The target is the ferredoxin subunit of a bacterial methanesulfonate monooxygenase. Its site combines a largely hydrophobic patch of strands with neighbouring loops rich in histidine and glutamate. The binder is a 117-residue nanobody.

Target sequence: MSWTYLCDAADVAPNSLKLVDANDIRVVVANYGSGFRAIPPICPHMEEPLDESGVIANCVLTCTKHLWAWNLISLELLGETEKPLKTYELKEEDGKLLAFIAEELTYDFEEEDDMDDDFFSKS

Starting nanobody: EVQLVESGGGLVQPGGSLTLSCAASGFTLRGRNLAWYRQAPGKKRELVAFIIAKDFPFYMDSVKGRFTISRDNAKNSVYLQMNSLRAEDTAVYYCAAPTDKGGGFSWGQGTLVTVSS

Backbone model:
């Protein structure tokens, strides 16, 4: 329960996401150009890996499977997005990104009638 | 009742330009996230561009610099301006909006764009 090394800041290009393994906890590091976020590795909507489905532009993270989107500066939910991103507290020291990890952050995913649908359902 | 109707498709020569429109009825586009997808014959439907609430656009690499997405809230419409068209842009183009019911899109009928080489 302490500050845990994630990666070097230089390892994450602007507008990029990087999956890292921090003491057996998977974390995604997001570089939105003017700052960084450390977040759980999956989209709060569905179990989509954000290092694959996520894109960043204009300081906005979007999961491209269903277009849930969050401002990475303010954490504001954009459009039809219904769940907030959980974040780890992050700091940069000597070019290294560290997160305060008290416990692994996870999301609850409830089963719904349309959870079995293709991401492009009814297309 | 939510409807999305695409229009503006047609036959165009390589290097040409075309503007697609997506008109929404049954809901207001202001504050919504919308995307354009395309599907070429025999291929999977692929994302082209999207516009997030407050007009934050994103473009896939294959179209970046050539396509522009925009929204006109007064006309309840989203547009895709396509410039410098290539044969590989030939596809049926679909407008899509995320549904309120978790996990899906509402889709239009599509509009065909043919770029003859």
């Amino acid at each position: 329960m302490s500050w845990t090394y994630l990666c070097d800041a230089a390892d994450v290009a602007p507008n990029s996401l990087k999956l890292v393994d921090a003491n057996d906890i998977r974390v995604v590091v997001a570089n939105y150009g003017s700052g960084f976020r450390a977040i759980p590795p999956i989209c709060p909507h569905m179990e989509e890996p954000l290092d694959e489905s996520g894109v960043i532009a204009n300081c906005v993270l979007t999961c491209t499977k269903h277009l849930w989107a969050w401002n990475l500066i303010s954490l504001e939910l954009l459009g039809e997005t219904e769940k907030p991103l959980k974040t780890y507290e992050l700091k940069e020291e000597d070019g290294k990104l560290l997160a305060f990890i008290a416990e692994e952050l996870t999301y609850d995913f409830e089963e719904e009638d349309d959870m079995d649908d293709d991401f492009f359902s009814k297309s | 009742e939510v409807q999305l109707v695409e229009s503006g498709g047609g036959l165009v020569q390589p290097g040409g330009s075309l503007t697609l429109s997506c008109a929404a009825s049954g809901f207001t586009l202001r504050g919504r996230n919308l995307a354009w997808y395309r599907q070429a014959p025999g291929k999977k439907r692929e994302l082209v561009a999207f516009i997030i609430a407050k007009d934050f656009p994103f473009y896939m690499d294959s179209v970046k610099g050539r396509f522009t997405i925009s929204r006109d809230n007064a006309k309840n419409s989203v547009y895709l301006q396509m410039n410098s068209l290539r044969a590989e842009d030939t596809a049926v183009y679909y407008c899509a909006a995320p549904t309120d019911k978790g996990g899906g899109f509402s889709w239009g009928q599509g509009t065909l764009v043919t770029v003859s080489s």

All structures and binding outcomes here come from computation rather than measurement. Numbering runs sequentially along each chain, not by an antibody scheme. Substitutions are always in the binder, and target residues are identified as such. Each variant is made from, and compared with, the baseline, meaning the best design so far.

Q: Evaluate how Asn33Gln + Lys101Pro affects the binder compared with the baseline.

A: It probably underperforms. Asn33 in CDR1 rests against target Leu67 and forms backbone-mediated hydrogen bonds with target Leu67 and Glu80, while Lys101 in CDR3 has no stable contact. The variant cannot be placed reliably. The longer glutamine may spoil the hydrogen-bond geometry, or proline may distort CDR3.

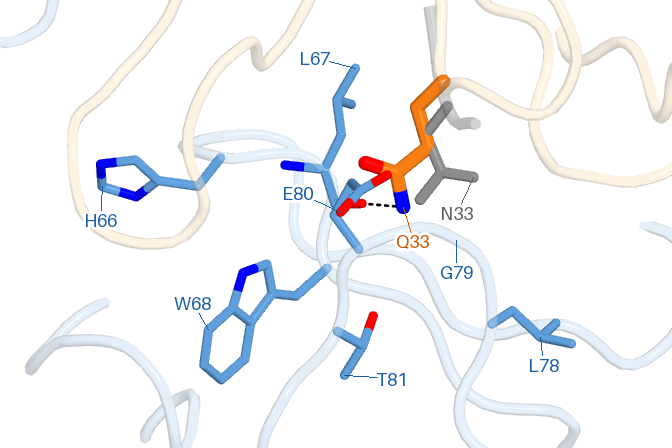
Asn33Gln near target Leu67 and Glu80, with the old side chain gray, the new one orange and target residues blue. Here and below, any dashes link polar atoms that lie close in one sampled model; only those that persist from model to model count as bonds in the text.

Q: Is Arg32Trp + Ile52Met predicted to be a gain-of-affinity pair?

A: No, predicted affinity drops sharply. Arg32 in CDR1 forms a salt bridge with target Glu80, and Ile52 in CDR2 lies against target Ala69 and Leu78. No dependable pose emerges for the variant. Tryptophan cannot replace the charge pairing, although the flexible methionine may also contribute.

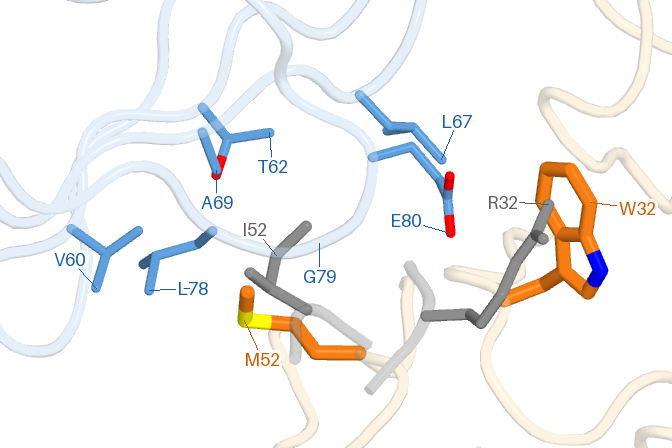
Arg32Trp + Ile52Met with target Ala69, Leu78 and Glu80.

Q: What happens to predicted affinity when Ala53Ser is introduced?

A: Predicted affinity falls. Ala53 in CDR2 only grazes target Leu78 and Gly79, yet with serine the binding mode becomes uncertain. Such light contacts do not explain the loss.

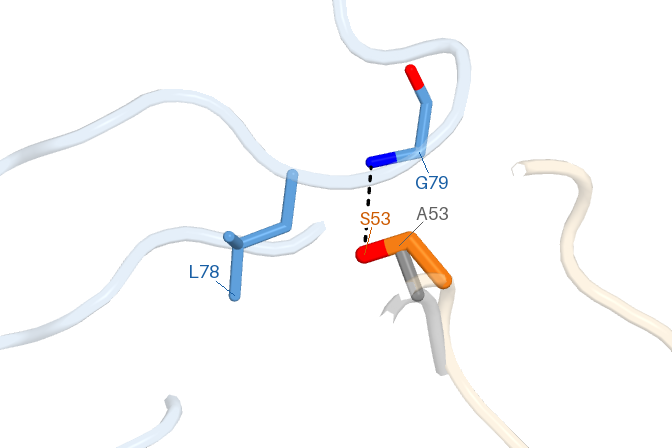
Ala53Ser beside target Leu78 and Gly79.

Q: Categorise the prediction for Asn33Phe + Phe58Leu: affinity-enhancing, affinity-reducing or affinity-neutral.

A: Strongly affinity-reducing, as modelled. Phenylalanine cannot reproduce the hydrogen bond from the Asn33 side chain to the target Leu67 backbone, and leucine removes the CDR2 ring that covers target Val55 and Ala57. The variant has no trustworthy pose, and either change could be responsible.

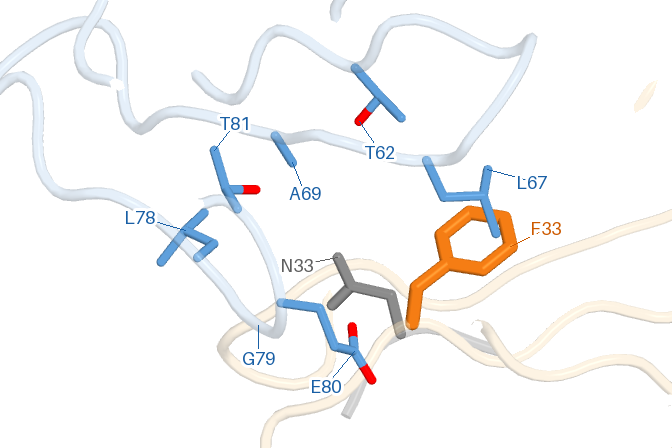
Asn33Phe, with the variant laid onto the earlier design's pose, near target Leu67 and Glu80.

Q: Evaluate Phe56Ser + Gly104Glu against the baseline.

A: It probably matches the baseline and is not kept. Phe56 in CDR2 leans on target Asn58 and Val60, whereas serine merely brushes that asparagine. Position 104 in CDR3 skims target His66 before and after. The Phe56 ring therefore looks dispensable.

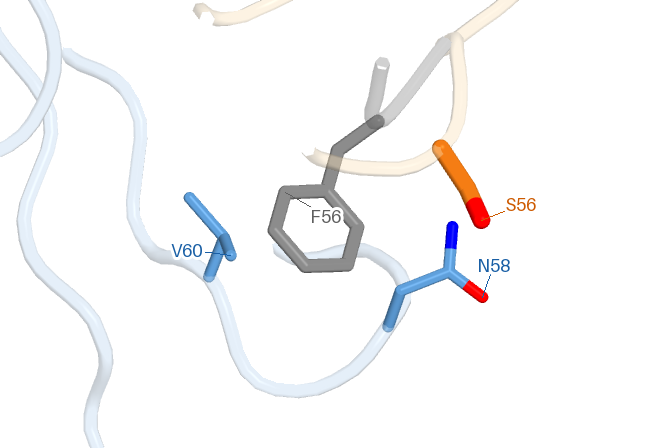
Phe56Ser with target Asn58 and Val60.

Q: Is Phe50Glu predicted to be a gain-of-affinity substitution?

A: No, it greatly reduces computed affinity. Phe50 in CDR2 sits on target Val55, Thr62 and Leu67, and the glutamate variant finds no convincing placement. Replacing a ring with a carboxylate likely sacrifices packing and puts a charge against a mostly nonpolar surface.

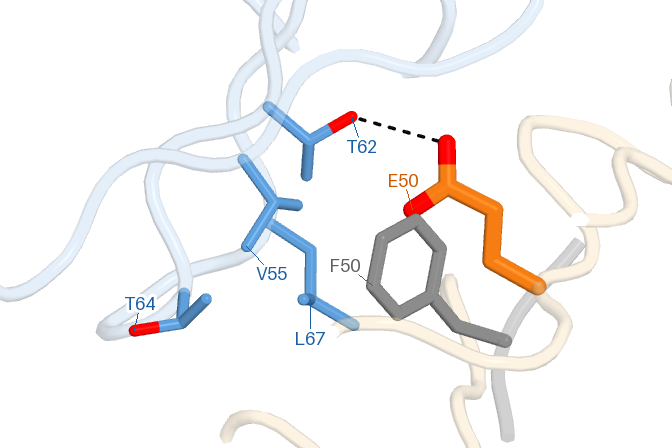
Phe50Glu facing target Val55, Thr62 and Leu67.

Q: What happens to predicted affinity with Pro57His + Gly103Tyr?

A: Predicted affinity holds about steady, so the baseline stays. His57 in CDR2 loses proline's faint contact with target Ala57 and Asn58. In CDR3, where Gly103 only skims the surface, tyrosine meets target Met46 and Glu112 and hydrogen-bonds to target Glu110. The pose shifts and Ile52 reaches target Leu67, but the added contacts bring no net benefit.

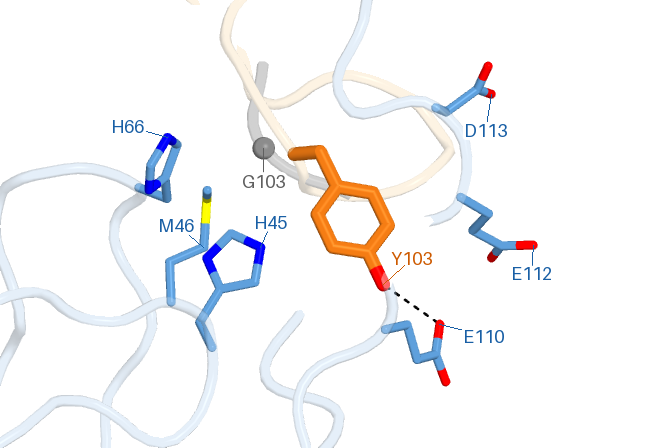
Gly103Tyr among target Met46, Glu110 and Glu112.

Q: Categorise the predicted effect of Ile52Leu + Gly102Arg: enhancing, reducing or neutral.

A: It is predicted to enhance affinity and becomes the baseline. Leu52 keeps isoleucine's packing against target Ala69 but not target Leu78. In CDR3, Gly102 hardly reaches target His45, whereas Arg102 bonds to it through the binder backbone and lies against target Glu112 and Met115. The pose shifts, and Pro98 leaves target Leu67. Arginine may suit this acidic neighbourhood, but neither substitution can be credited alone.

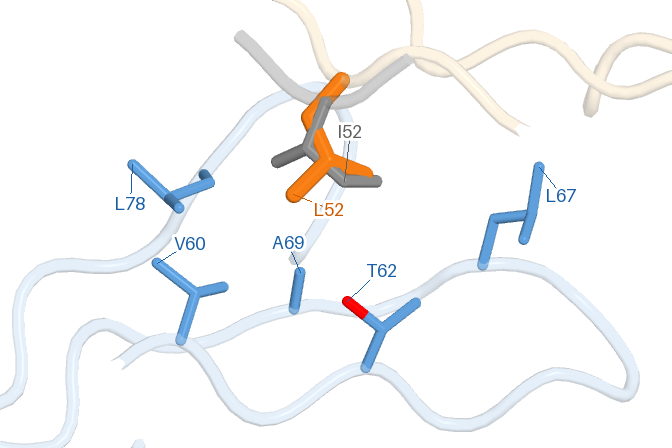
Ile52Leu with target Val60, Ala69 and Leu78.

Q: Evaluate how Gly31Thr affects the binder.

A: It probably performs like the baseline and is set aside. Gly31 in CDR1 grazes target Gly79 and Glu80, and threonine grazes only the latter. Pro98 regains target Leu67, while Leu52 loses target Ala69 and Arg102 its bond to target His45. Position 31 appears peripheral.

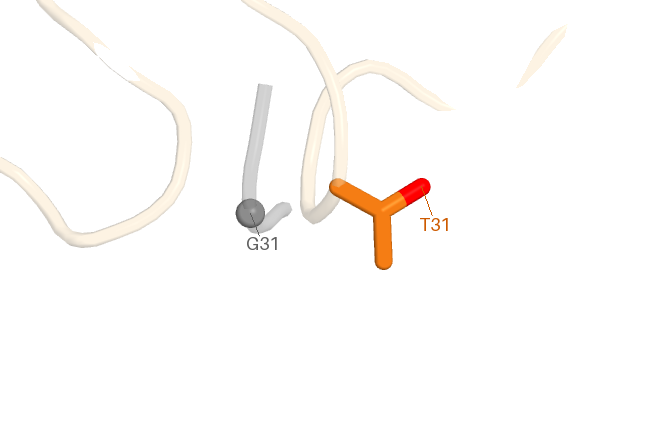
Gly31Thr, with no target residue close enough to be drawn.

Q: Is Phe50His + Lys101His predicted to be a gain-of-affinity pair?

A: No, it reduces modelled affinity. His50 retains target Thr62 and Leu67 but gives up target Val55. His101 loses lysine's slight contact with target Glu82, and the Arg102 bond to target His45 disappears. A smaller, more polar ring at position 50 plausibly covers the patch less well, though its effect is not isolated.

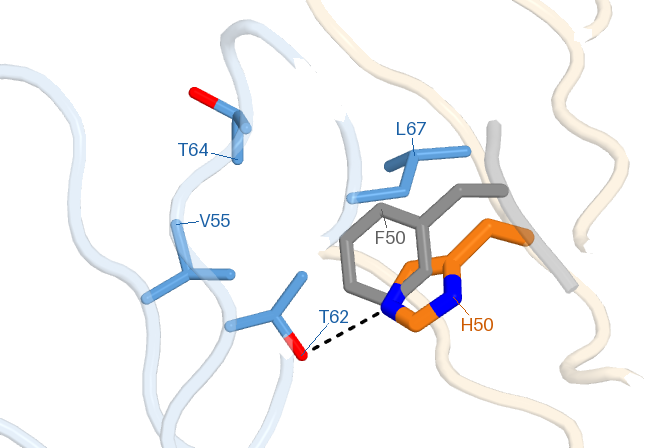
Phe50His facing target Val55, Thr62 and Leu67.

Q: What happens to predicted affinity when Pro98Gln is introduced?

A: Predicted affinity rises greatly, and this variant becomes the baseline. Pro98 in CDR3 scarcely meets target His66 and Glu80. Glutamine hydrogen-bonds to the backbone of target Leu67 and Glu80 and nestles against that glutamate. Its amide likely satisfies backbone groups that proline cannot.

Elsewhere, Asn33 gains a bond to the backbone of target Leu78, framework Arg45 to that of target Phe119, and the Gly103 backbone to target Glu82. Arg102 loses its bond to target His45, and Phe105 parts from target Lys65.

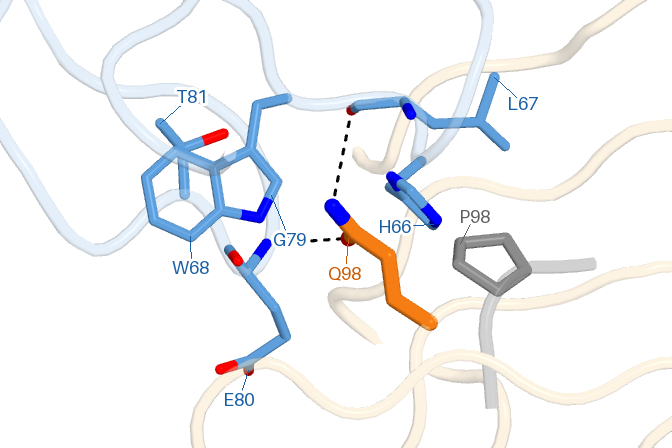
Pro98Gln among target His66, Leu67 and Glu80.

Q: Categorise the predicted effect of Phe105Leu: enhancing, reducing or neutral.

A: It is computed to be about neutral, and Phe105 stays. This CDR3 ring contacts target His66, Leu67, Met115 and Phe120, while leucine keeps the histidine and leucine partners. Arg32 packing with target Glu80 is lost, as are Tyr37 and Arg45 contacts with target Phe119. New backbone bonds from Arg102 to target His45 and from Gly103 to target Trp68 may compensate.

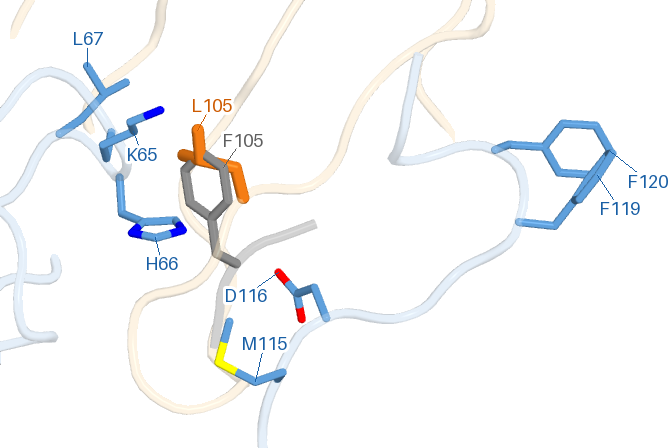
Phe105Leu with target His66, Leu67, Met115 and Phe120.

Q: Evaluate Leu34Tyr + Leu52Thr against the baseline.

A: It probably underperforms by a wide margin. Position 34 in CDR1 only brushes target Leu67 either way, while Thr52 leaves target Ala69 and just reaches target Thr62. Asn33 loses its bond to target Leu78, Phe50 comes off target Leu67, and Phe56 off target Ala57. Threonine may be too small and polar, or the bulky tyrosine may disturb the binder's own packing.

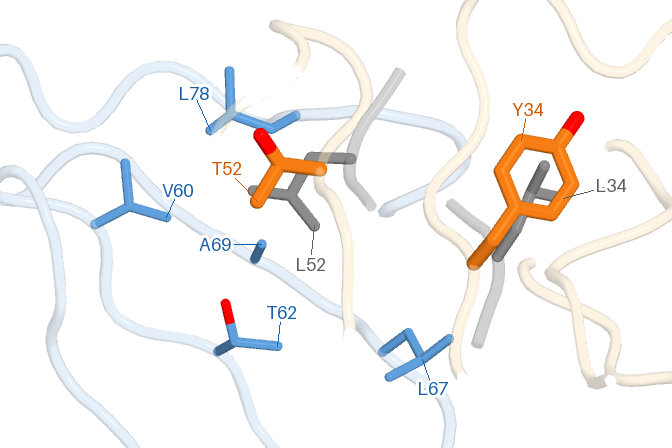
Leu34Tyr + Leu52Thr near target Thr62, Leu67 and Ala69.

Q: Is Phe50Tyr + Arg102Gly predicted to be a gain-of-affinity pair?

A: No, expected affinity declines. Tyr50 adds a hydrogen bond to target Thr62 but loses target Val55. Gly102 trades arginine's packing against target Glu82 for a backbone bond to target His45. Arg32, Ala35 and Tyr37 also lose packing with target Glu80, Leu67 and Phe119, respectively. The new bonds apparently do not repay these losses.

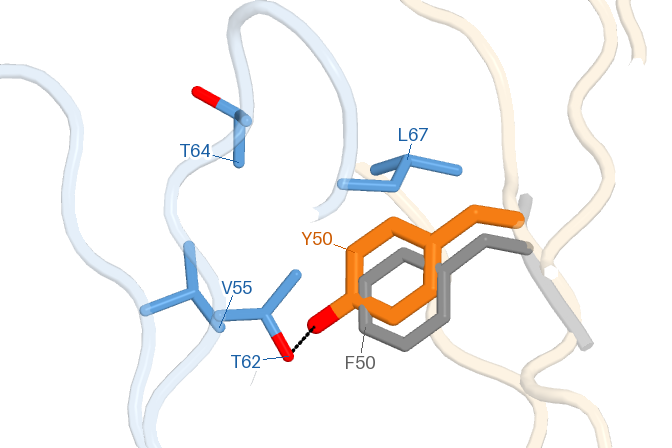
Phe50Tyr facing target Val55, Thr62 and Leu67.

Q: What happens to predicted affinity with Phe58Met + Arg102Tyr?

A: Predicted affinity falls steeply. Met58 still covers target Val55 and Ala57, but Tyr102 leaves target Glu82 and only grazes target His45. Packing also lapses between Arg32 and target Glu80, and between Phe56 and target Ala57. The cause could be the lost positive charge, the lost ring at position 58, or both.

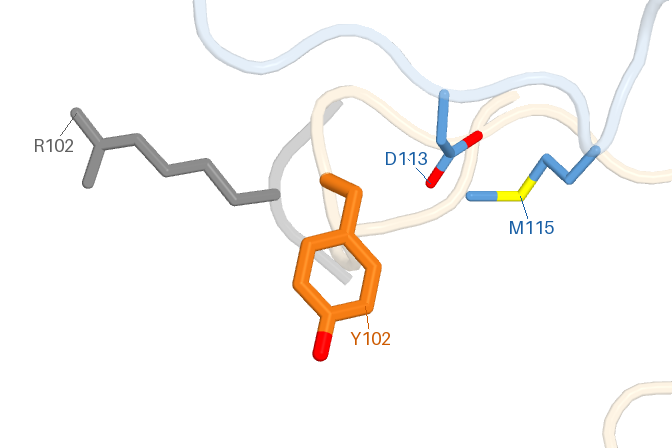
Arg102Tyr, with the old binder laid onto the new pose, near target Asp113 and Met115.

Q: Categorise the predicted effect of Phe56Thr: enhancing, reducing or neutral.

A: It is modelled as roughly neutral and is not adopted. Phe56 spreads over target Ala57, Asn58 and Val60, whereas threonine makes only glancing contact with the asparagine. As with the earlier serine variant, this packing seems to contribute little.

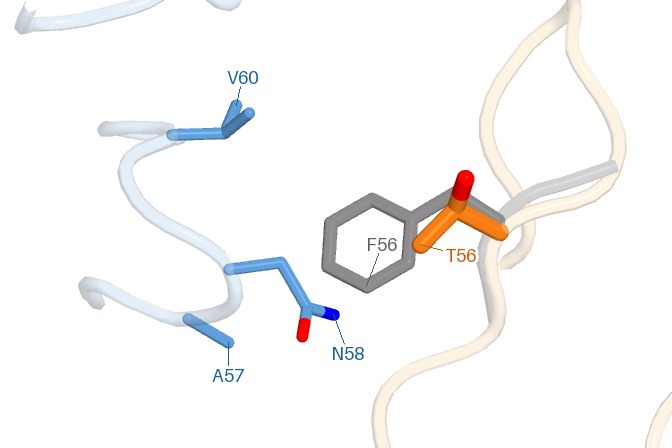
Phe56Thr beside target Ala57, Asn58 and Val60.

Q: Evaluate how Leu52Trp + Gln98Tyr affects the binder.

A: It probably falls far below the baseline. Trp52 exchanges target Ala69 for target Ala57, Asn58 and Val60, and hydrogen-bonds to target Thr62. Tyr98 meets target His45, Trp68 and Glu80 and bonds to target Glu82, but glutamine's bonds to the target backbone vanish. Asn33 loses its bond to target Leu78, and Phe56 leaves target Ala57 and Asn58. The large rings may displace interactions worth more than those they create.

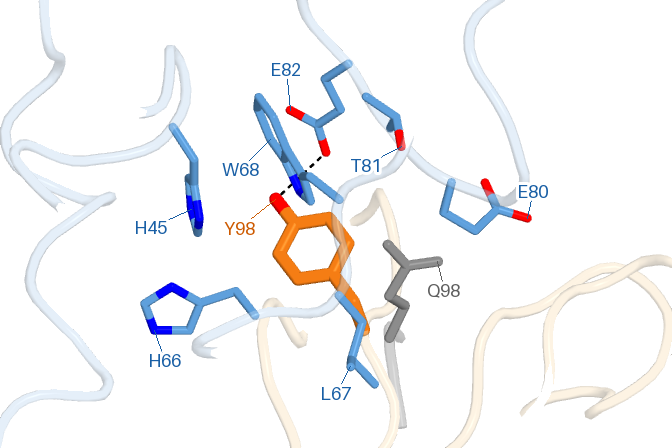
Gln98Tyr among target His45, Trp68, Glu80 and Glu82.

Q: Is Ala35Gly + Lys54Asn predicted to be a gain-of-affinity pair?

A: Yes, predicted affinity improves, and both substitutions are kept. Ala35 in CDR1 presses on target Leu67, which glycine hardly reaches. Position 54 in CDR2 swaps a faint contact with target Glu76 for one with target Leu78. Framework Tyr37, Arg45 and Tyr94 lose their interactions with target Phe119. These contacts do not explain the gain or show which substitution produces it.

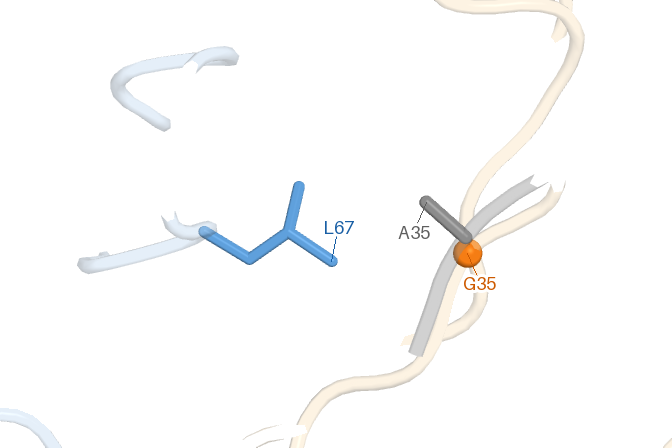
Ala35Gly beside target Leu67.

The best design overall carries Ala35Gly + Ile52Leu + Lys54Asn + Pro98Gln + Gly102Arg. It is predicted to bind far better than the starting nanobody, with a confidently modelled interface.

Final nanobody: EVQLVESGGGLVQPGGSLTLSCAASGFTLRGRNLGWYRQAPGKKRELVAFILANDFPFYMDSVKGRFTISRDNAKNSVYLQMNSLRAEDTAVYYCAAQTDKRGGFSWGQGTLVTVSS

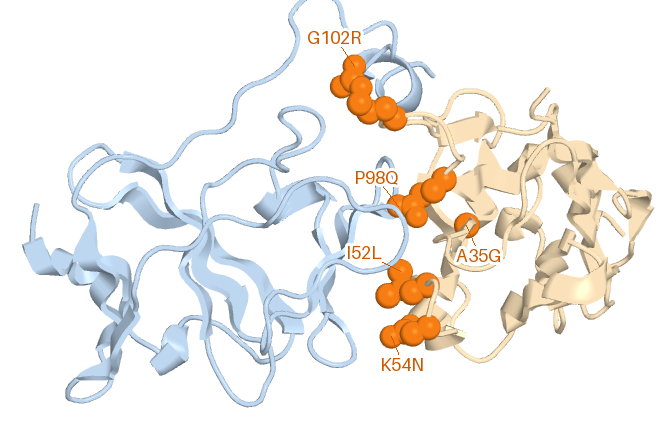
The whole final complex, with the target pale blue, the binder pale orange and side chains that differ from the start as orange spheres.

The predictions favor a binder that covers the hydrophobic strands and hydrogen-bonds to the nearby target backbone. Glutamine at position 98, bonding to target Leu67 and Glu80, is the clearest individual gain. Asn33 offers a shorter amide to target Leu67 and Leu78. Phe50 supplies a nonpolar ring over target Val55, Thr62 and Leu67, flanked by Phe58 and the medium-sized aliphatic Leu52, which ends up against target Val60. Arg32 and Arg102 bring positive side chains to target Glu80 and Glu82. Apart from positions 50 and 98, these preferences rest on paired substitutions and are less certain.

The predictions tolerate threonine at position 31, small polar residues at 56 and leucine at 105, and they favor Gly35 together with Asn54. They disfavor glutamate at 50 and serine at 53. More tentatively, they argue against polar rings at 50, larger side chains at 33, very bulky or polar ones at 52, replacing Phe58 or either arginine, and trading the Gln98 amide for aromatic bulk.